Researcher: The target is a bacterial RidA family protein, with this sequence: MTRLAARAALGTGLALATLPAYAESNSNPTRRLSMNIIQTDQAPAAIGPYSQAVSRNGLLFISGQLGLDPASGEMADGTEAQTRRALRNLVAILDAAGLTPAHVLKATIYVADMDDFALVNRLYAEVFQPPFPAREVVQAARLPRDGRVEISAIAAE

The starting minibinder is: MKTFEELAFDYAYDFAREHRLTEIVRQEYYDDGSIVLLLRARIRNPDGTPTPEYNFAILELSE

Modeller: All structures and binding effects discussed here are predictions, and none is a measurement.

Researcher: Is the binder variant with Q27N and Y29R a weaker or stronger partner for the target?

Modeller: Weaker, the prediction suggests. Both positions, in the binder's first strand, keep their backbone pairing. However, the shorter N27 loses a hydrogen bond to the backbone of target M35, while R29 gives up contact with target L33 and puts positive charge beside target R31. Either substitution could be responsible.

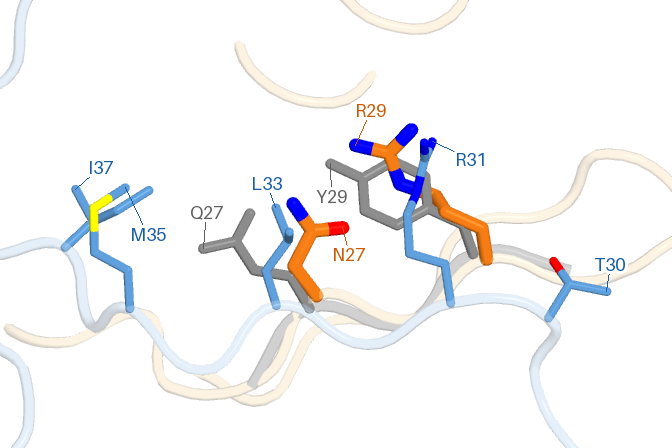
Q27N and Y29R, with old side chains in gray, new ones in orange, and target T30, R31, L33, M35 and I37 in blue. Dashes in these pictures mark polar contacts in a single prediction; the text counts only contacts that most of the models share.

Researcher: Does binding get worse or better with E23K?

Modeller: Worse, by the prediction. In the parent, the best design so far, E23 rests against target I38. The lysine variant cannot be placed reliably on the target, so the contacts leave the loss unexplained.

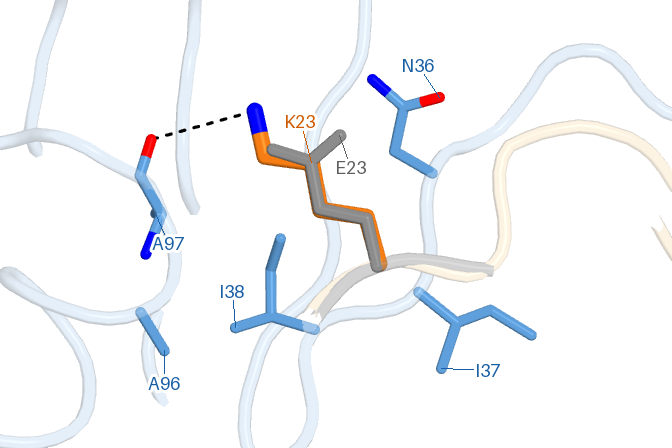
E23K, with target N36, I37, I38, A96 and A97.

Researcher: Would F56M with I58N compromise the binder's hold?

Modeller: Unlikely; the predicted hold stays about the same, and the parent is kept. Both third-strand positions preserve their backbone pairing. M56 still touches target T18 and trades G11 and T12 for G13 and L19, while N58 keeps target L19 but loses Y22. New contacts elsewhere, including binder V25 against target A96, may compensate.

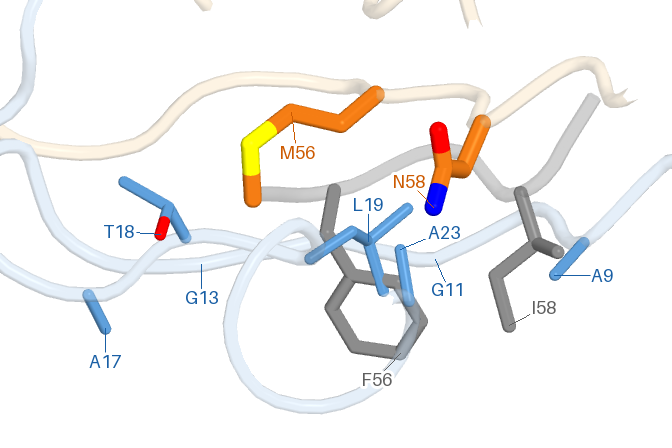
F56M and I58N, with target A9, G11, G13, T18 and L19.

Researcher: Is the R40Y variant a weaker or stronger partner?

Modeller: Far weaker, as modelled. Binder R40, in the second strand, only grazes target A15, and the variant has no dependable bound arrangement. So slight a contact does not explain so large a loss.

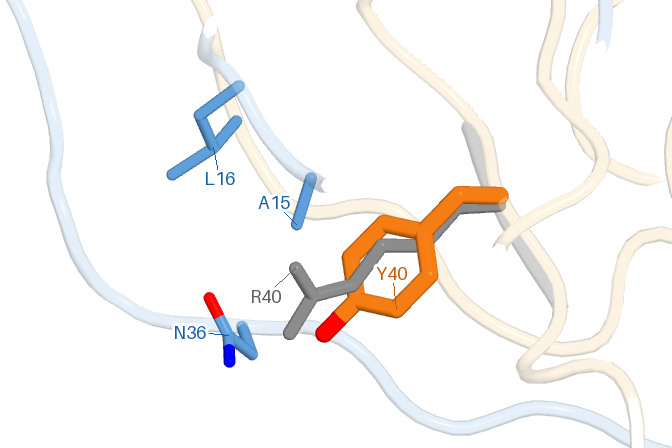
R40Y laid onto the parent's pose, with target A15, L16 and N36.

Researcher: Can you tell me whether binding gets worse or better with Y11K and Y30H?

Modeller: Much worse, according to the prediction. In the parent, Y11 on the helix lies against target L4 and A6, and Y30 against target N26 and P29. The variant's placement is uncertain. Losing those broad tyrosine surfaces may matter, but their effects cannot be separated.

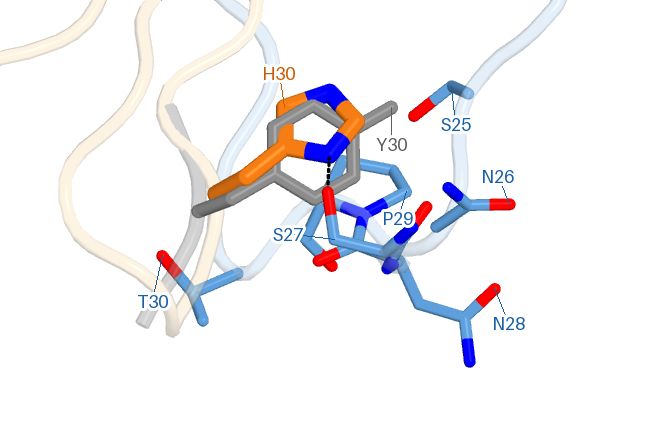
Y30H, with the target stretch from S25 to T30.

Researcher: Would E60D compromise the hold on the target?

Modeller: Unlikely; the hold is predicted to tighten, and this becomes the parent. The shorter acid keeps its backbone pairing with target R7, but its salt bridge moves from R7 to target R31, and it touches and hydrogen-bonds to target Y22. Binder R42 gains a salt bridge with target D95, and binder E23 now meets target T40. These distant changes suggest that the interface settles differently, so the benefit may be more than local.

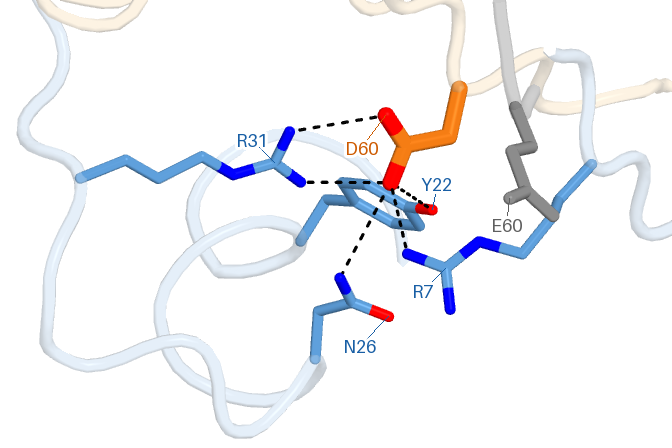
E60D, with target R7, Y22, N26 and R31.

Researcher: Does adding E28Q and L38V make a weaker or stronger partner?

Modeller: Stronger, it appears from the prediction, and both are carried forward. Q28 retains the glutamate's contacts with target L33 and N36, and its amide, able to donate as well as accept, hydrogen-bonds to target Y22 and N26. Binder L38 only brushes target L19, whereas V38 sits against target L16 and Y22. Both substitutions thus engage Y22, though neither can take sole credit.

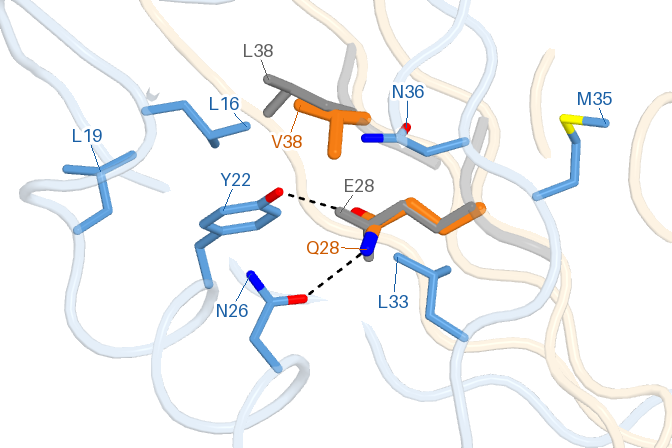
E28Q and L38V, with target L16, L19, Y22, N26, L33 and N36.

Researcher: Does binding get worse or better with Y30Q?

Modeller: Far worse is the expectation. In this parent, Y30 hydrogen-bonds to target N26 and lies along R31, R32 and L33. The variant yields no trustworthy pose. Glutamine can form hydrogen bonds too, but presumably cannot replace the ring's packing surface.

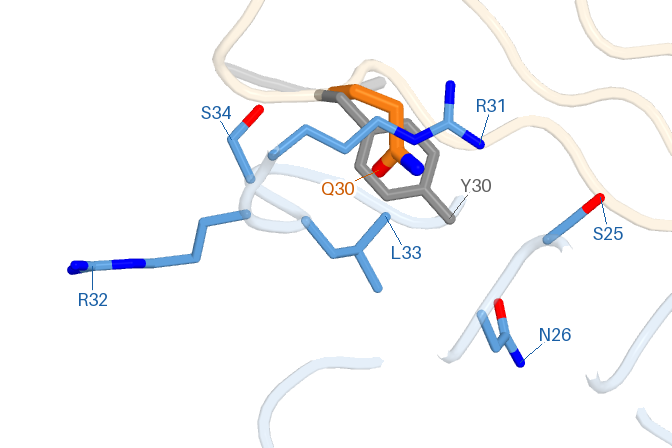
Y30Q laid onto the parent's pose, with target N26, R31, R32 and L33.

Researcher: Would Q28F loosen the binder's grip?

Modeller: Yes, severely, in the prediction. The ring keeps contact with target L33 and N36 and reaches A23 and E24, but cannot make the hydrogen bonds to target Y22 and N26. Binder R26 also loses its bond to Y22. This site seems to need a polar group more than extra bulk.

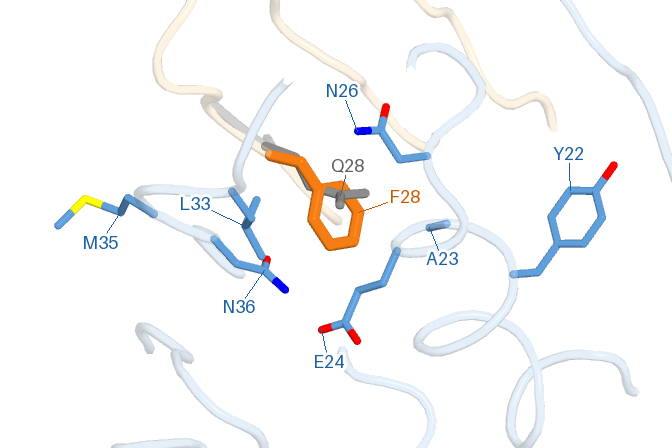
Q28F, with target Y22, A23, E24, N26, L33 and N36.

Researcher: Is the Q27I variant a weaker or stronger partner?

Modeller: Stronger, as computed, and it becomes the parent. Position 27, originally paired with target L33, by now pairs with target I37. Isoleucine keeps that backbone link but loses glutamine's packing against I37 and its hydrogen bond to target Q39. Meanwhile, binder R26 gains a hydrogen bond to target N36 and a salt bridge with target E157. The local contacts do not explain the gain; perhaps the beta-branched isoleucine steadies the strand.

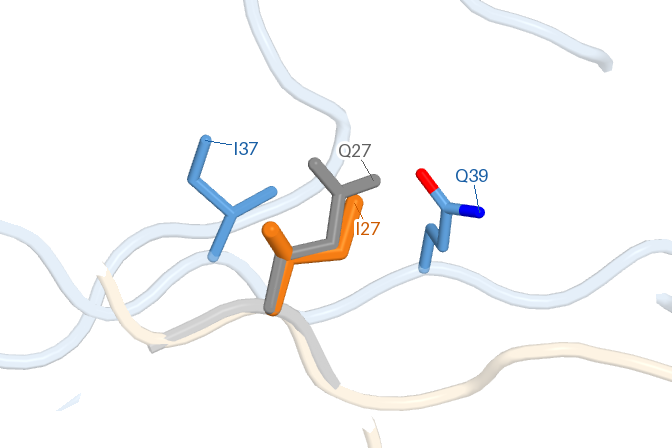
Q27I, with target I37 and Q39.

Researcher: Can you tell me whether E23D makes binding worse or better?

Modeller: Worse, the modelling suggests. Like the glutamate, D23 hydrogen-bonds to target T40 and the backbone of D41. Farther along, however, binder R26 loses its salt bridge with target E157, and binder Q28 its hydrogen bond to target Y22. Holding the same partners with a shorter side chain may tug the strand out of position.

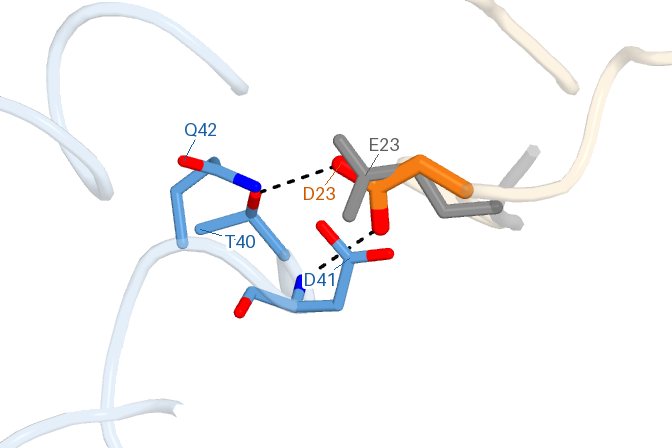
E23D, with target T40, D41 and Q42.

Researcher: Would L7I compromise the hold?

Modeller: Unlikely; the modelled hold is about the same, so the parent stays. This helix position touches target T2 with either side chain. Isoleucine also reaches target L4, as does binder L61, but the added contact brings no evident benefit.

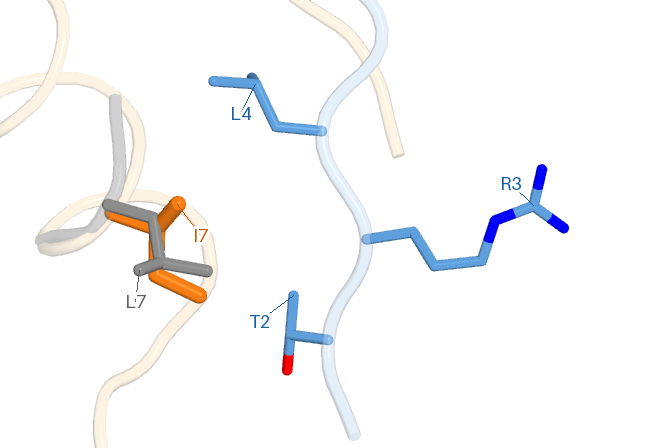
L7I, with target T2, R3 and L4.

Researcher: Is the V25W variant a weaker or stronger partner?

Modeller: Much weaker, by the prediction. Binder V25 pairs with the backbone of target Q39 and nestles against target A96. Tryptophan keeps the pairing, reaches target A15 and hydrogen-bonds to the backbone of A96, but binder E23 loses its bond to target T40 and its packing against T40 and D41. The large ring may displace that end of the strand.

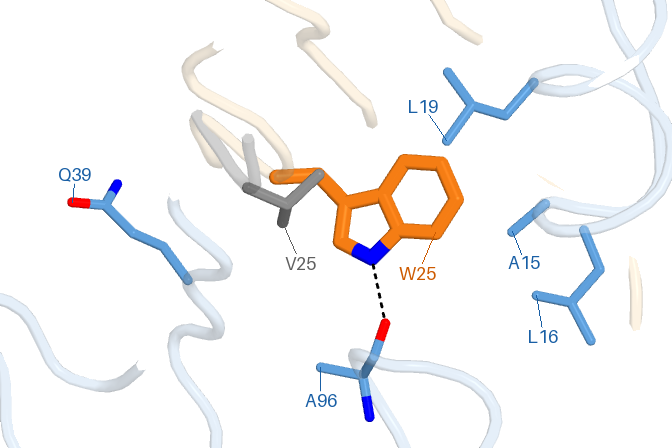
V25W, with target A15, L16, Q39 and A96.

Researcher: Does binding get worse or better with V25Q?

Modeller: Far worse, as modelled. Glutamine also keeps the pairing with target Q39 and swaps packing against target A96 for a hydrogen bond to its backbone. Binder E23 suffers the same losses as with tryptophan. The trouble therefore seems broader than ring size: valine's compact, branched shape may be what fits here.

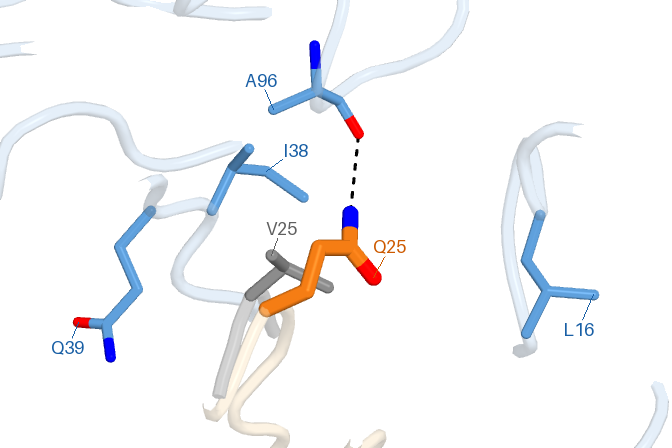
V25Q, with target L16, I38, Q39 and A96.

Researcher: Would E23L compromise the binder's hold?

Modeller: Yes, a large loss is predicted, and no reliable pose emerges. Leucine removes a negative charge near target D41, which might look helpful, but its side chain cannot hydrogen-bond to target T40 or the D41 backbone. Together with the aspartate result, this suggests that both polarity and reach matter.

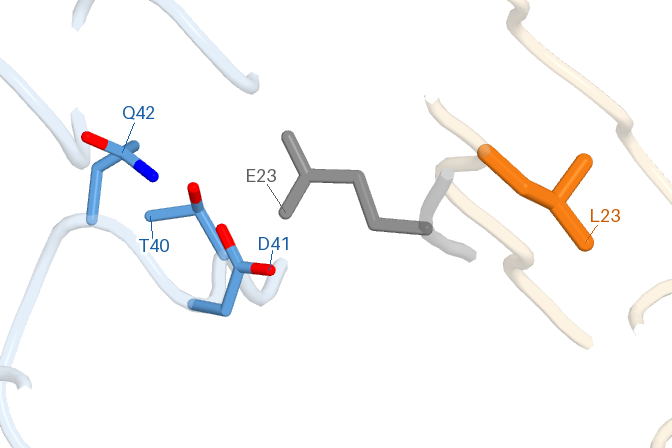
E23L laid onto the parent's pose, with target T40, D41 and Q42.

Researcher: Is the variant with V25K and Y54H a weaker or stronger partner?

Modeller: Far weaker, the prediction indicates. K25 touches target L16 and A96, but binder E23 again loses its bond to target T40. H54 keeps the backbone pairing with target G13 but lacks tyrosine's hydrogen bond to target D95. The effect on E23 echoes the other valine replacements, though both substitutions may contribute.

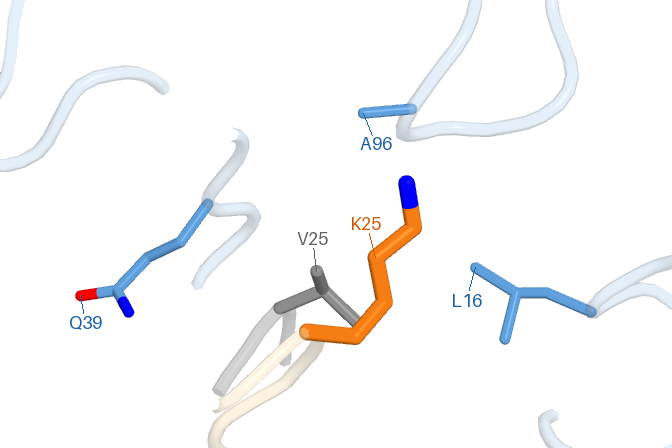
V25K, with target L16, Q39 and A96.

Researcher: Does binding get worse or better with D32L and Y54M?

Modeller: Much worse, as computed. In the parent, loop residue D32 lies against target R31, and Y54 bonds to target D95. The variant cannot be positioned with confidence. Removing an acid beside an arginine or a hydroxyl beside an aspartate could each be costly.

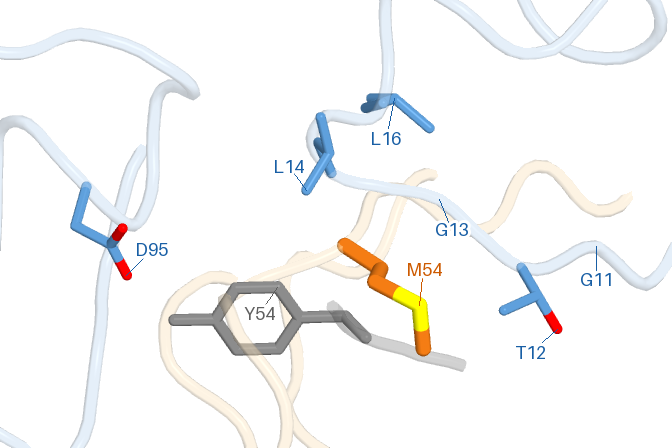
Y54M laid onto the parent's pose, with target G13, L14, L16 and D95.

Researcher: Would D31Q with R42F weaken the hold?

Modeller: Yes, it is expected to weaken greatly. Q31 stays paired with target R32 and reaches target S34, but loses the side-chain hydrogen bond to the R32 backbone. F42 touches target Q42 in place of the salt bridge with target D95. The new packing apparently fails to repay the lost polar links, although neither substitution is isolated.

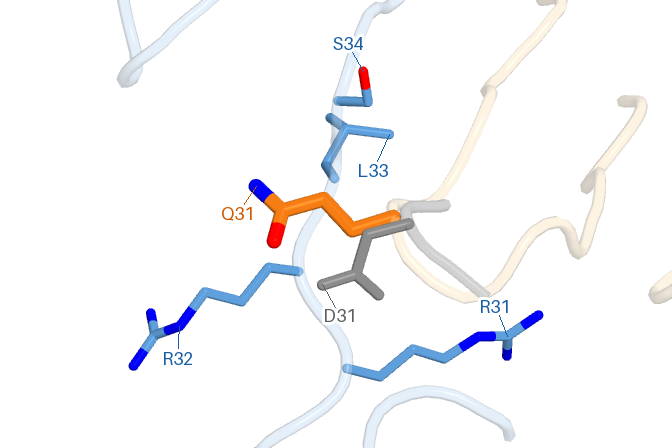
D31Q, with target R31, R32, L33 and S34.

Researcher: Do I27F and Y29F make a weaker or stronger partner?

Modeller: A far weaker one, in the prediction. Both keep their strand pairing, and F27 adds packing against target I37 and Q39. However, F29 loses contact with I37 and a hydrogen bond to target S34, and binder R26 comes away from target Y22. The neighbouring rings may compete for space over I37, but which substitution costs more is unresolved.

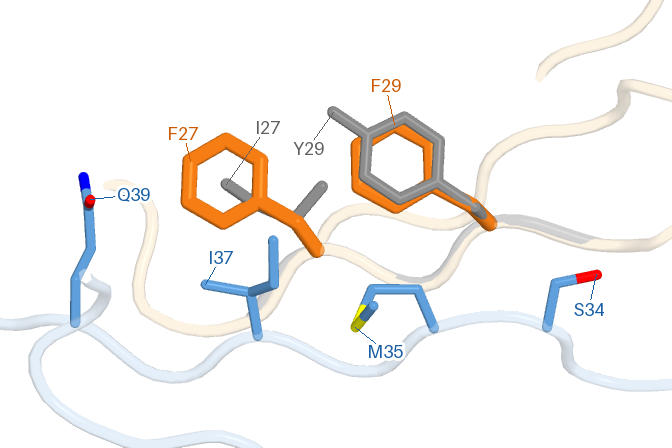
I27F and Y29F, with target S34, M35, I37 and Q39.

Researcher: Which design is best overall?

Modeller: The one carrying Q27I, E28Q, L38V and E60D. It is predicted to bind far better than the starting design, with a confidently modelled interface. Its sequence is: MKTFEELAFDYAYDFAREHRLTEIVRIQYYDDGSIVLVLRARIRNPDGTPTPEYNFAILDLSE

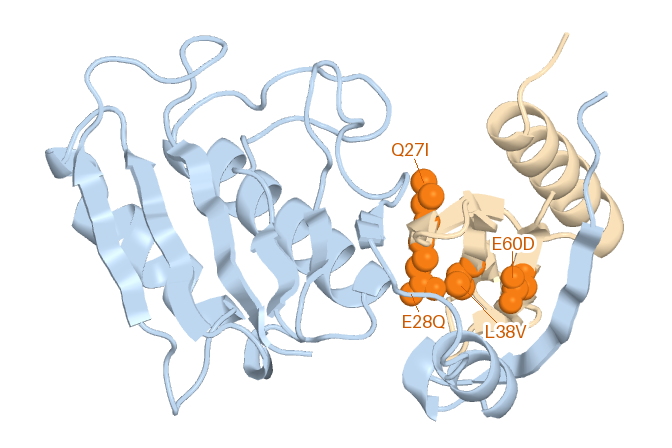
The whole final complex, with the target pale blue, the binder pale orange, and the side chains changed by Q27I, E28Q, L38V and E60D as orange spheres.

Researcher: What does this target want from a binder?

Modeller: The predictions favor backbone pairing, with the binder's first strand and adjoining loop following target R32 to Q39, and its third strand following target A5 to G13. Hydrophobic side chains back this up: binder F4, Y11 and F15 cover target L4, A6, A8 and L10, while binder V38, F56 and I58 gather around target L16.

Along the first strand, they favor glutamate at 23 to reach target T40, compact branched residues at 25 and 27, glutamine at 28 for target Y22, and tyrosine at 30 for target N26 and R31 to L33. Elsewhere, aspartate is preferred to glutamate at binder 60, facing target R31. The best design also keeps R40, R42 and Y54 around target D95, though the evidence for the latter two comes from paired substitutions.

The changes to avoid, by these predictions, are longer side chains at binder 25, phenylalanine at 28, tyrosine at 40, and replacement of E23 or Y30. A new local contact seems to be worth little when it costs polar links elsewhere along the strand.